The site on the UPF0213 protein EZJ58_4685 posed a problem of mixed chemistry. Helices, strands and loops placed hydrophobic side chains among charges and backbone polar groups, so an antibody Fv had to cover the former while leaving the latter with partners or access to water.

Target sequence: MSTSWYLYLIRTGDGILYTGITTDVTRRLRQHERGVGAKALRGRGPLTLVFHCPAGDRSNALQWEYRIKQLTHGQKEQLVSAPVSALEDMWSSVFPRRA

Starting Fv: VH: QVQLVQSGAEVKKPGSSVKVSCKASGGSSYNYTIGWVRQAPGQGLEWVGSVDVQSGTANYARKFQGRVTITADKSSNIAYMELTSLRFEDTAVYYCARIRIIYVVKNLDDLGLILLVWGQGTTVTVSS VL: QSALTQPPSASGSPGQSVTISCTGTYNNIGRHNFVSWYQQHAGKVPKLMIFEVKRRPSGVPDRFSGSKSGNTASLTVSGLQAEDEADYYCSSAGEDPGILVFGGGTKLTVL

In silico complex, binder last:
Amino acid sequence: MSTSWYLYLIRTGDGILYTGITTDVTRRLRQHERGVGAKALRGRGPLTLVFHCPAGDRSNALQWEYRIKQLTHGQKEQLVSAPVSALEDMWSSVFPRRA
Amino acid sequence: QVQLVQSGAEVKKPGSSVKVSCKASGGSSYNYTIGWVRQAPGQGLEWVGSVDVQSGTANYARKFQGRVTITADKSSNIAYMELTSLRFEDTAVYYCARIRIIYVVKNLDDLGLILLVWGQGTTVTVSS
Amino acid sequence: QSALTQPPSASGSPGQSVTISCTGTYNNIGRHNFVSWYQQHAGKVPKLMIFEVKRRPSGVPDRFSGSKSGNTASLTVSGLQAEDEADYYCSSAGEDPGILVFGGGTKLTVL
């Protein structure tokens, strides 16, 4: 059985939005807080988890992480403020489909 | 595009109960938190409480503890707020809202609530 | 009454700037960045204007801005327009986890 993955966004103390994936959000946040997680987050506290959602299997999570990492800061801000919590609906808030 | 549609207006007697519904429509999200806010005539906004639709875990403002029950039916995508032992001062418009929760990573009990989408409101009038 | 203190009214002429304050405590404003602002036109439902102190959702004009200093958050409306006439509410974290508190509201009048 494949392990469920999650996608998350962390806002740093200086306002940057960091995108990551993990199988265990709580454990990963502890790693980031202790400075043994992502290099990009070291020394940039306080850290705020501003979004997280299920991302399916590892392959699906990696594809979404890649797509979101290609966005501008402004586009990531649009995702954070979107009124939905599923990846496809969140993505649509930046790239709207016809109503 | 997510919309929250609430049940219709209610007129209730003091001492009775009311149950307001809030159905999410449009969009495909099902892992969300619904909050409830009320507004008495001519007054400001007042927090009632919330429910996490996935887990069913609810939180209530102290003022309403013991009189309010907030629930969700994940299969129908409907949240409910029930208020019992109604008083005249419970007359208000009751709003549901879709909530984004944000957390301080250092302490996950430090959290903020953002009310992204509001329902149209349900007027509850308590009158004898 | 309200956990967060706002002036009951504010006013400005078209084109001017108006700032609405929201004062709380260290625990509900100063310690973290959880302040939001909601606009409510008469007879309408509230709408999110600002979150995380200064972040603006898509579709909100950039003449709406937010800031915080110590235990006081501020909403500034620049280039004031007639449609900005509304009630404005701040919100932030309450004393208990998962509980929200609101300010008492400010009626903004455009003269």

All structures and outcomes here are model predictions, plausible but never checked by measurement. H: and L: mark the binder's heavy and light chains, numbered sequentially, and unprefixed residues belong to the target. Each candidate was compared with the baseline, the best design up to that point.

The first mutation, H:p.Leu116Val in CDR-H3, was predicted to make the Fv bind worse. The leucine had rested against Pro83, whereas valine, one carbon shorter, found no steady partner. H:Ser28 and H:Arg100 each lost a hydrogen bond as well, suggesting that leucine's reach helped seat its neighbours at the interface.

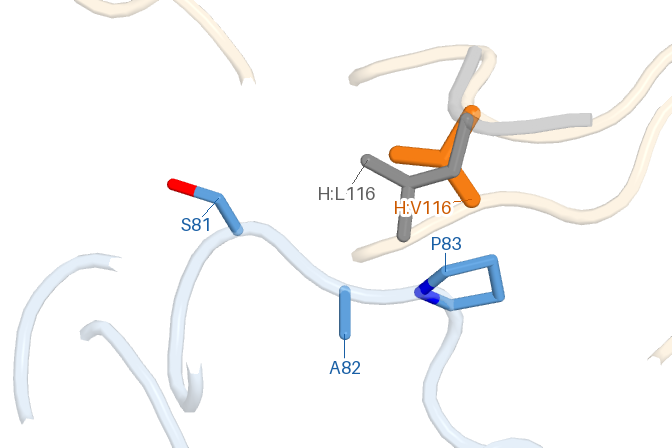
H:p.Leu116Val is shown near Ser81, Ala82 and Pro83, with the old side chain gray, the new one orange and target residues blue. Each close-up shows one of several predicted models, with close polar atoms joined by dashes; only those that persist from model to model count as bonds in the text.

Upon H:p.Gly27Lys in CDR-H1, the modelled complex formed about as readily. Glycine had only grazed Asp89, and lysine made no lasting contact despite its complementary charge. H:Ser28 lost its backbone hydrogen bond to Asp89 at no evident net cost.

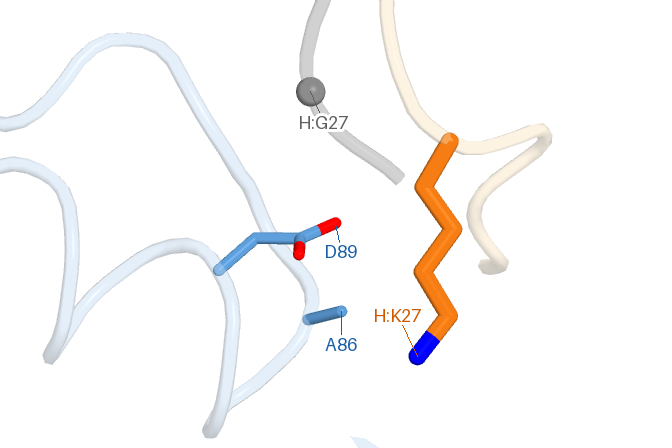
H:p.Gly27Lys is shown near Ala86 and Asp89, with the old binder overlaid on the new pose.

Next door, H:p.Ser28Pro probably impaired binding, according to the model. Serine had hydrogen-bonded to Asp89 through both backbone and side chain. Proline, with neither an amide hydrogen nor a hydroxyl, lay against Val84 and Glu88 instead, apparently a poor exchange. Contacts made by H:Arg100 and H:Val117 also slipped.

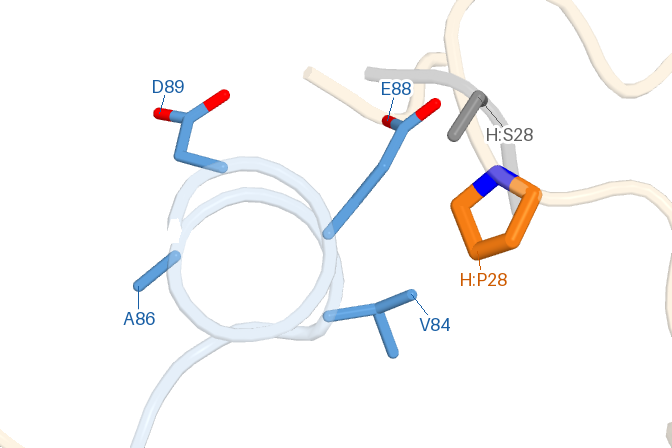
H:p.Ser28Pro is shown with Val84, Ala86, Glu88 and Asp89.

H:p.Val105Arg in CDR-H3 made the Fv bind far worse in the prediction. Valine had nestled among Leu29, Leu47, Thr48 and Leu49, pairing its backbone with that of Leu47. The variant could not be placed reliably, so its contacts were unknown, but a long cation plausibly suited this leucine-lined patch badly.

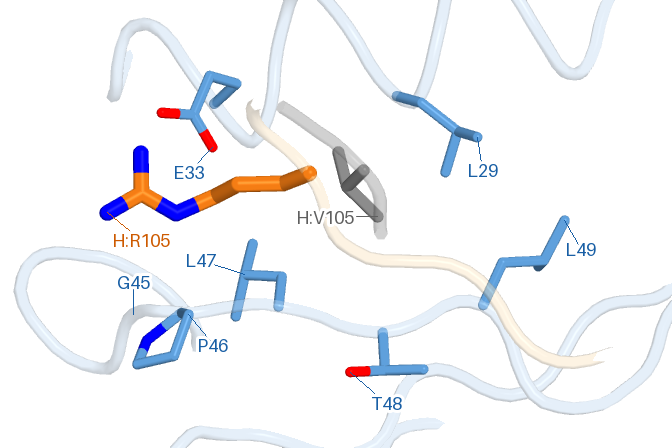
H:p.Val105Arg is overlaid on the earlier pose, near Leu29, Glu33, Leu47, Thr48 and Leu49.

With L:p.Ser58Lys in CDR-L2, the complex was expected to form about as readily. Serine had brushed Gln78 and Ser81, and lysine brushed Ser81 and Val94. The position seemed too peripheral to matter much.

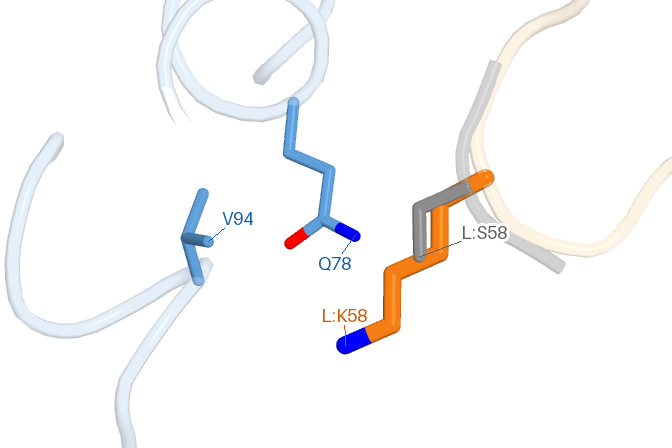
L:p.Ser58Lys is shown with Gln78 and Val94.

H:p.Ser29Tyr in CDR-H1 likely made little difference to predicted binding. This serine had no steady partner at that stage, and the ring scarcely reached Ser85, so the added bulk bought almost no interface.

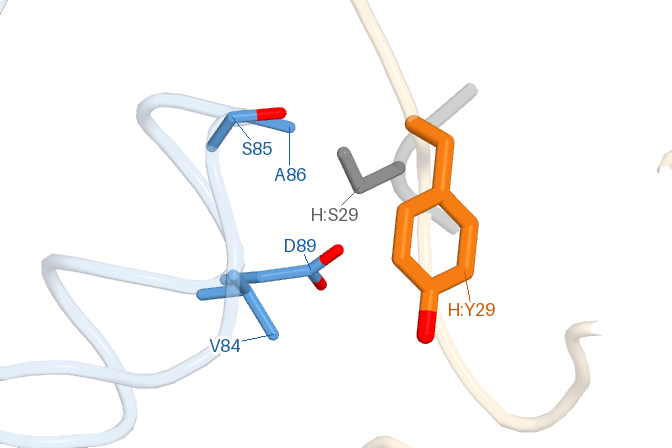
H:p.Ser29Tyr is shown with Val84, Ser85, Ala86 and Asp89.

L:p.Arg55Tyr in CDR-L2 was computed to make the Fv bind better. Arginine had formed a salt bridge with Glu77, but at the price of lying close to Arg11, another cation. Tyrosine packed against both without a charge, and relief from repulsion probably outweighed the lost bridge. This candidate became the baseline.

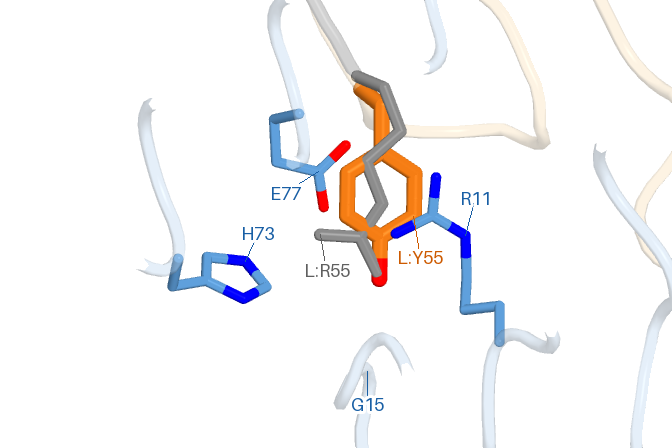
L:p.Arg55Tyr is shown with Arg11, Gly15, His73 and Glu77.

Upon H:p.Arg98Ser, at the base of CDR-H3, the predicted complex formed more readily. Arginine had hydrogen-bonded to Ser85, whereas serine only skimmed Pro83. The backbone of H:Asn31 now bonded to Ser85, as it had in the starting design. Removing a bulky cation may have let the loops settle, although the contacts explained the gain only partly. The mutation was carried forward.

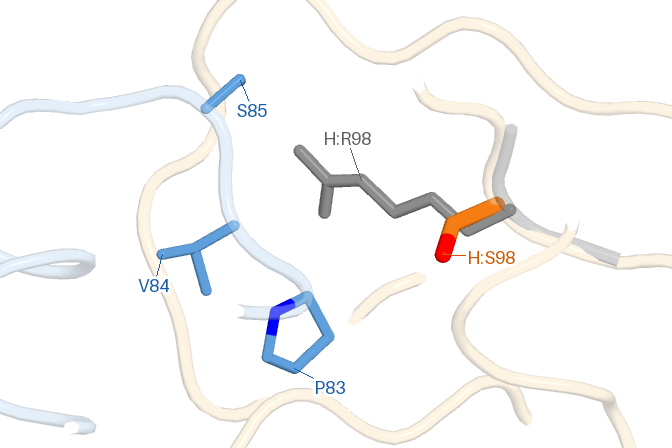
H:p.Arg98Ser is shown with Pro83, Val84 and Ser85.

H:p.Ile102Met in CDR-H3 probably improved binding in the model. Isoleucine had covered Thr48 and Val50, and methionine kept only Val50. However, L:Phe34 took up Thr48, and H:Ser29 gained a hydrogen bond to Ser85. A flexible, unbranched side chain perhaps allowed a closer overall fit. The methionine joined the two earlier mutations in the baseline.

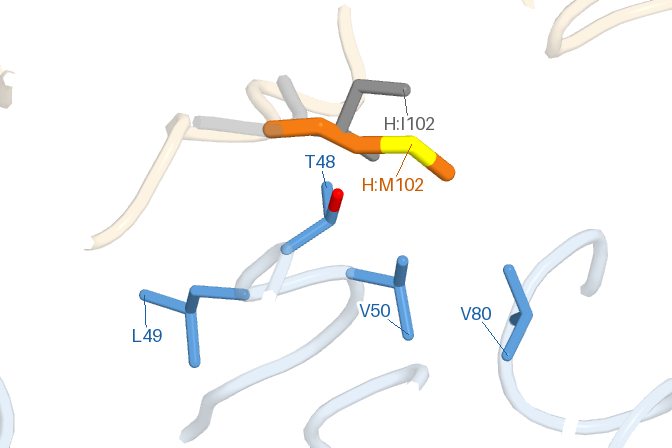
H:p.Ile102Met is shown with Thr48, Leu49, Val50 and Val80.

At the same position, H:p.Met102Tyr was predicted to make the Fv bind far worse. Tyrosine reached Val80 as well as Val50, but both contacts that had arrived with methionine vanished, as did that of H:Val2 with Val84. The rigid ring seemed to gain local contact by displacing the wider interface.

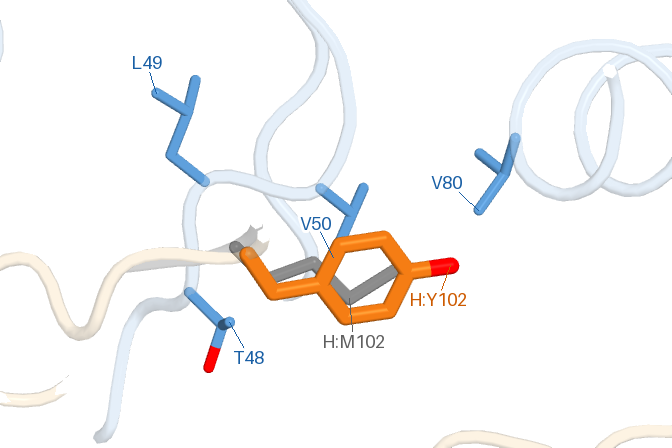
H:p.Met102Tyr is shown with Thr48, Leu49, Val50 and Val80.

After H:p.Leu108Asp in CDR-H3, the modelled complex formed less readily. Leucine had by then been only lightly touching Thr26 and Leu29. Aspartate made no steady contact, although H:Tyr103 now met Leu29. Even the edge of this hydrophobic patch apparently preferred a nonpolar neighbour to a carboxylate.

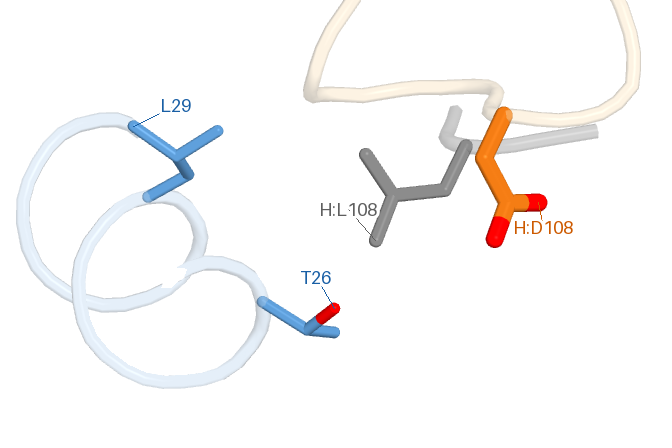
H:p.Leu108Asp is shown with Thr26 and Leu29.

H:p.Lys106Ser in CDR-H3 probably left predicted binding about the same. Lysine had lain against Glu33 without forming a salt bridge, and serine kept that contact. Opposite charges could evidently be neighbours and contribute little.

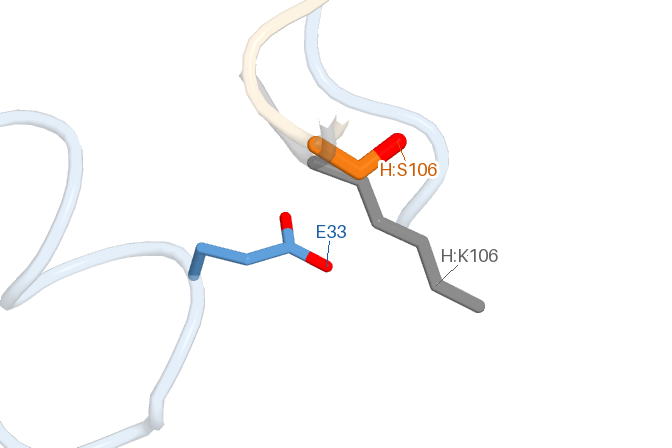
H:p.Lys106Ser is shown with Glu33.

L:p.Tyr55Lys made the Fv bind far worse in the computation. In place of tyrosine's neutral packing on Arg11 and Glu77, lysine restored both the salt bridge to Glu77 and the like charge beside Arg11. H:Ser29 and H:Lys106 also lost contacts. With arginine and lysine both behind tyrosine, positive charge looked like the shared liability.

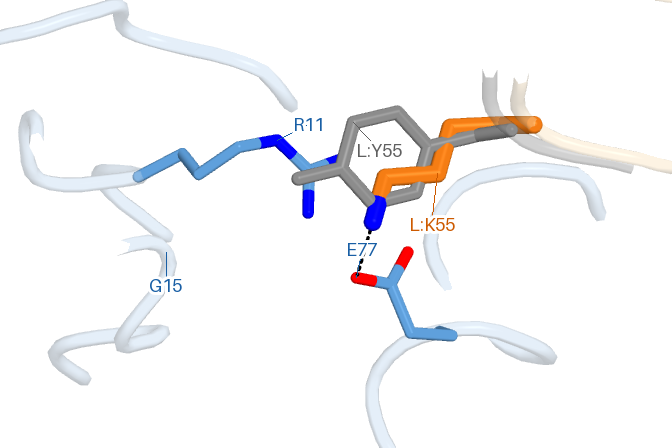
L:p.Tyr55Lys is shown with Arg11, Gly15 and Glu77.

Upon H:p.Ser29Asp, the complex was expected to form less readily. In this baseline the serine hydrogen-bonded to Ser85 and sat against Ser85 and Ala86. Aspartate lost these contacts, and H:Ser28 lost its bonds to Asp89, possibly because the two carboxylates repelled each other. New packing of H:Tyr30 on Cys53 and Pro54 did not compensate.

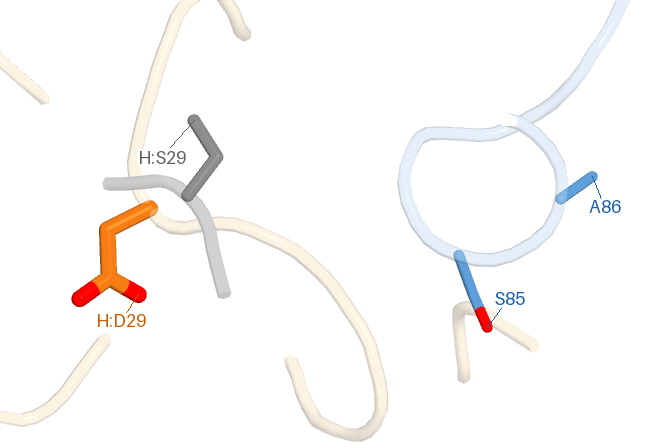
H:p.Ser29Asp is shown with Ser85 and Ala86.

H:p.Val105Trp was predicted to impair binding severely. Valine had fitted against Leu29, Leu47 and Thr48. Tryptophan lay against Thr26, Leu29 and Arg30 instead, and the backbone hydrogen bond to Leu47 disappeared. The indole was presumably too large, so hydrophobicity alone did not suffice.

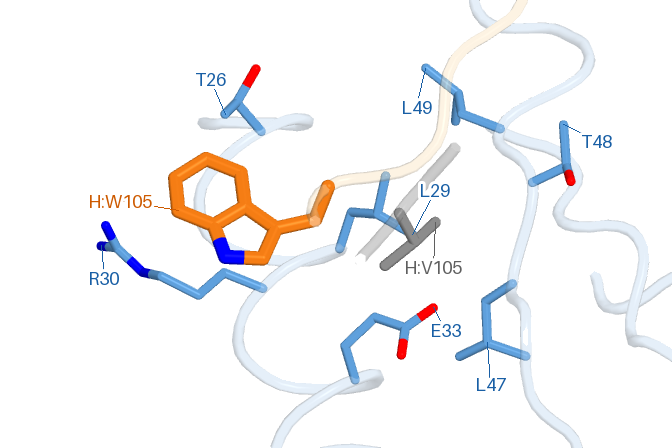
H:p.Val105Trp is shown with Thr26, Leu29, Arg30, Glu33, Leu47, Thr48 and Leu49.

H:p.Arg100Phe in CDR-H3 made the modelled Fv bind far worse. Arginine had packed on Phe51 while donating hydrogen bonds to the backbone of Val80 and Ala82. Phenylalanine, which has no side-chain donor, barely reached Val80 and probably left those carbonyls without a partner.

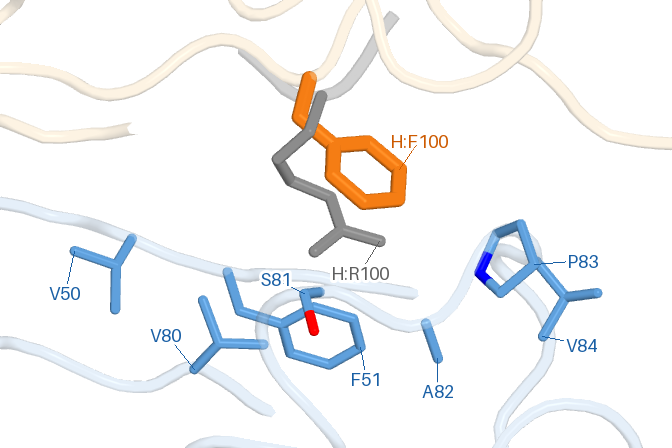
H:p.Arg100Phe is shown with Val50, Phe51 and the stretch from Val80 to Val84.

Upon H:p.Val105Asn, the predicted complex formed far less readily. Asparagine kept the backbone bond to Leu47 and the contact with Leu29, and even added a hydrogen bond to Glu33. It gave up valine's packing on Leu47 and Thr48, however. Taken with arginine and tryptophan, this suggested that the position needed to be both small and nonpolar.

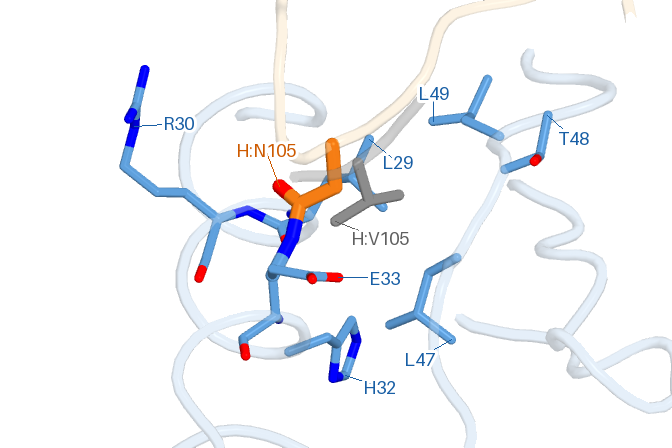
H:p.Val105Asn is shown with Leu29, Arg30, His32, Glu33, Leu47, Thr48 and Leu49.

H:p.Arg100Trp probably impaired binding greatly, by the model's estimate. Tryptophan hydrogen-bonded to the backbone of Val50 and packed on Val50, Val80 and Ser81. Arginine's bonds to Val80 and Ala82 were gone, and L:Phe51 lost its hold on Val80 and Ser81. Neither aromatic seemed able to replace a guanidinium group that reached several carbonyls at once.

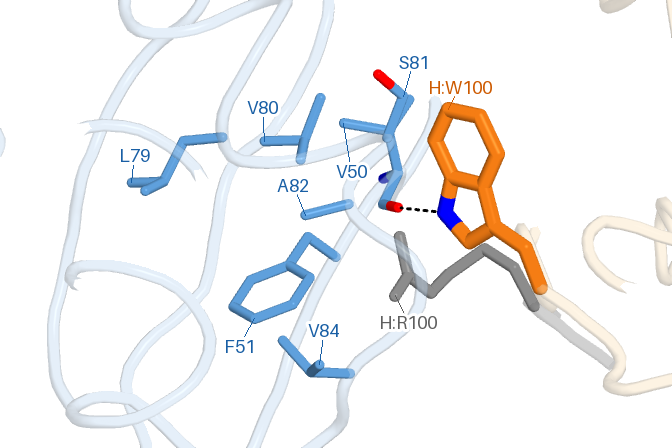
H:p.Arg100Trp is shown with Val50, Phe51, Leu79, Val80, Ser81, Ala82 and Val84.

The best design overall therefore carried L:p.Arg55Tyr, H:p.Arg98Ser and H:p.Ile102Met. It was predicted to bind far better than the starting Fv, with a confidently modelled interface.

Final Fv: VH: QVQLVQSGAEVKKPGSSVKVSCKASGGSSYNYTIGWVRQAPGQGLEWVGSVDVQSGTANYARKFQGRVTITADKSSNIAYMELTSLRFEDTAVYYCASIRIMYVVKNLDDLGLILLVWGQGTTVTVSS VL: QSALTQPPSASGSPGQSVTISCTGTYNNIGRHNFVSWYQQHAGKVPKLMIFEVKYRPSGVPDRFSGSKSGNTASLTVSGLQAEDEADYYCSSAGEDPGILVFGGGTKLTVL

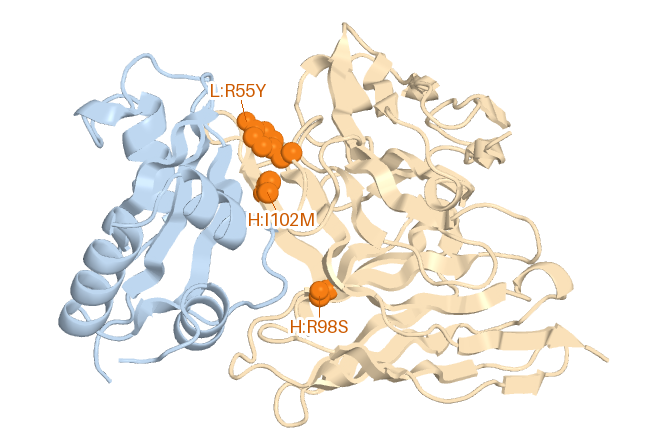
The whole final complex is shown with the target pale blue, the binder pale orange and the side chains that differ from the start as orange spheres.

For this target, the predictions favored an interface carried by CDR-H3, with the backbones of H:Tyr103 and H:Val105 paired to Leu49 and Leu47. They favored a small hydrophobe at H:105 against Leu29 and Leu47, arginine at H:100 for the carbonyls of Val80 and Ala82, and flexible methionine at H:102 over Val50. Leucine suited H:116 beside Pro83 and H:108 near Leu29, while small serine suited H:98. Around this core, they favored serines at H:28 and H:29 for Asp89 and Ser85, and neutral tyrosine at L:55 across Arg11 and Glu77, with L:Glu52 supplying the salt bridge to Arg11.

The predictions disfavored cations at L:55, aspartate at H:29 or H:108, proline at H:28, a shorter side chain at H:116, polar residues at H:105, and aromatic rings at H:100, H:102 or H:105. H:27, H:106 and L:58 tolerated the mutations tried. Throughout, a new hydrogen bond or salt bridge was not in itself favored when it came with lost packing or a like charge nearby.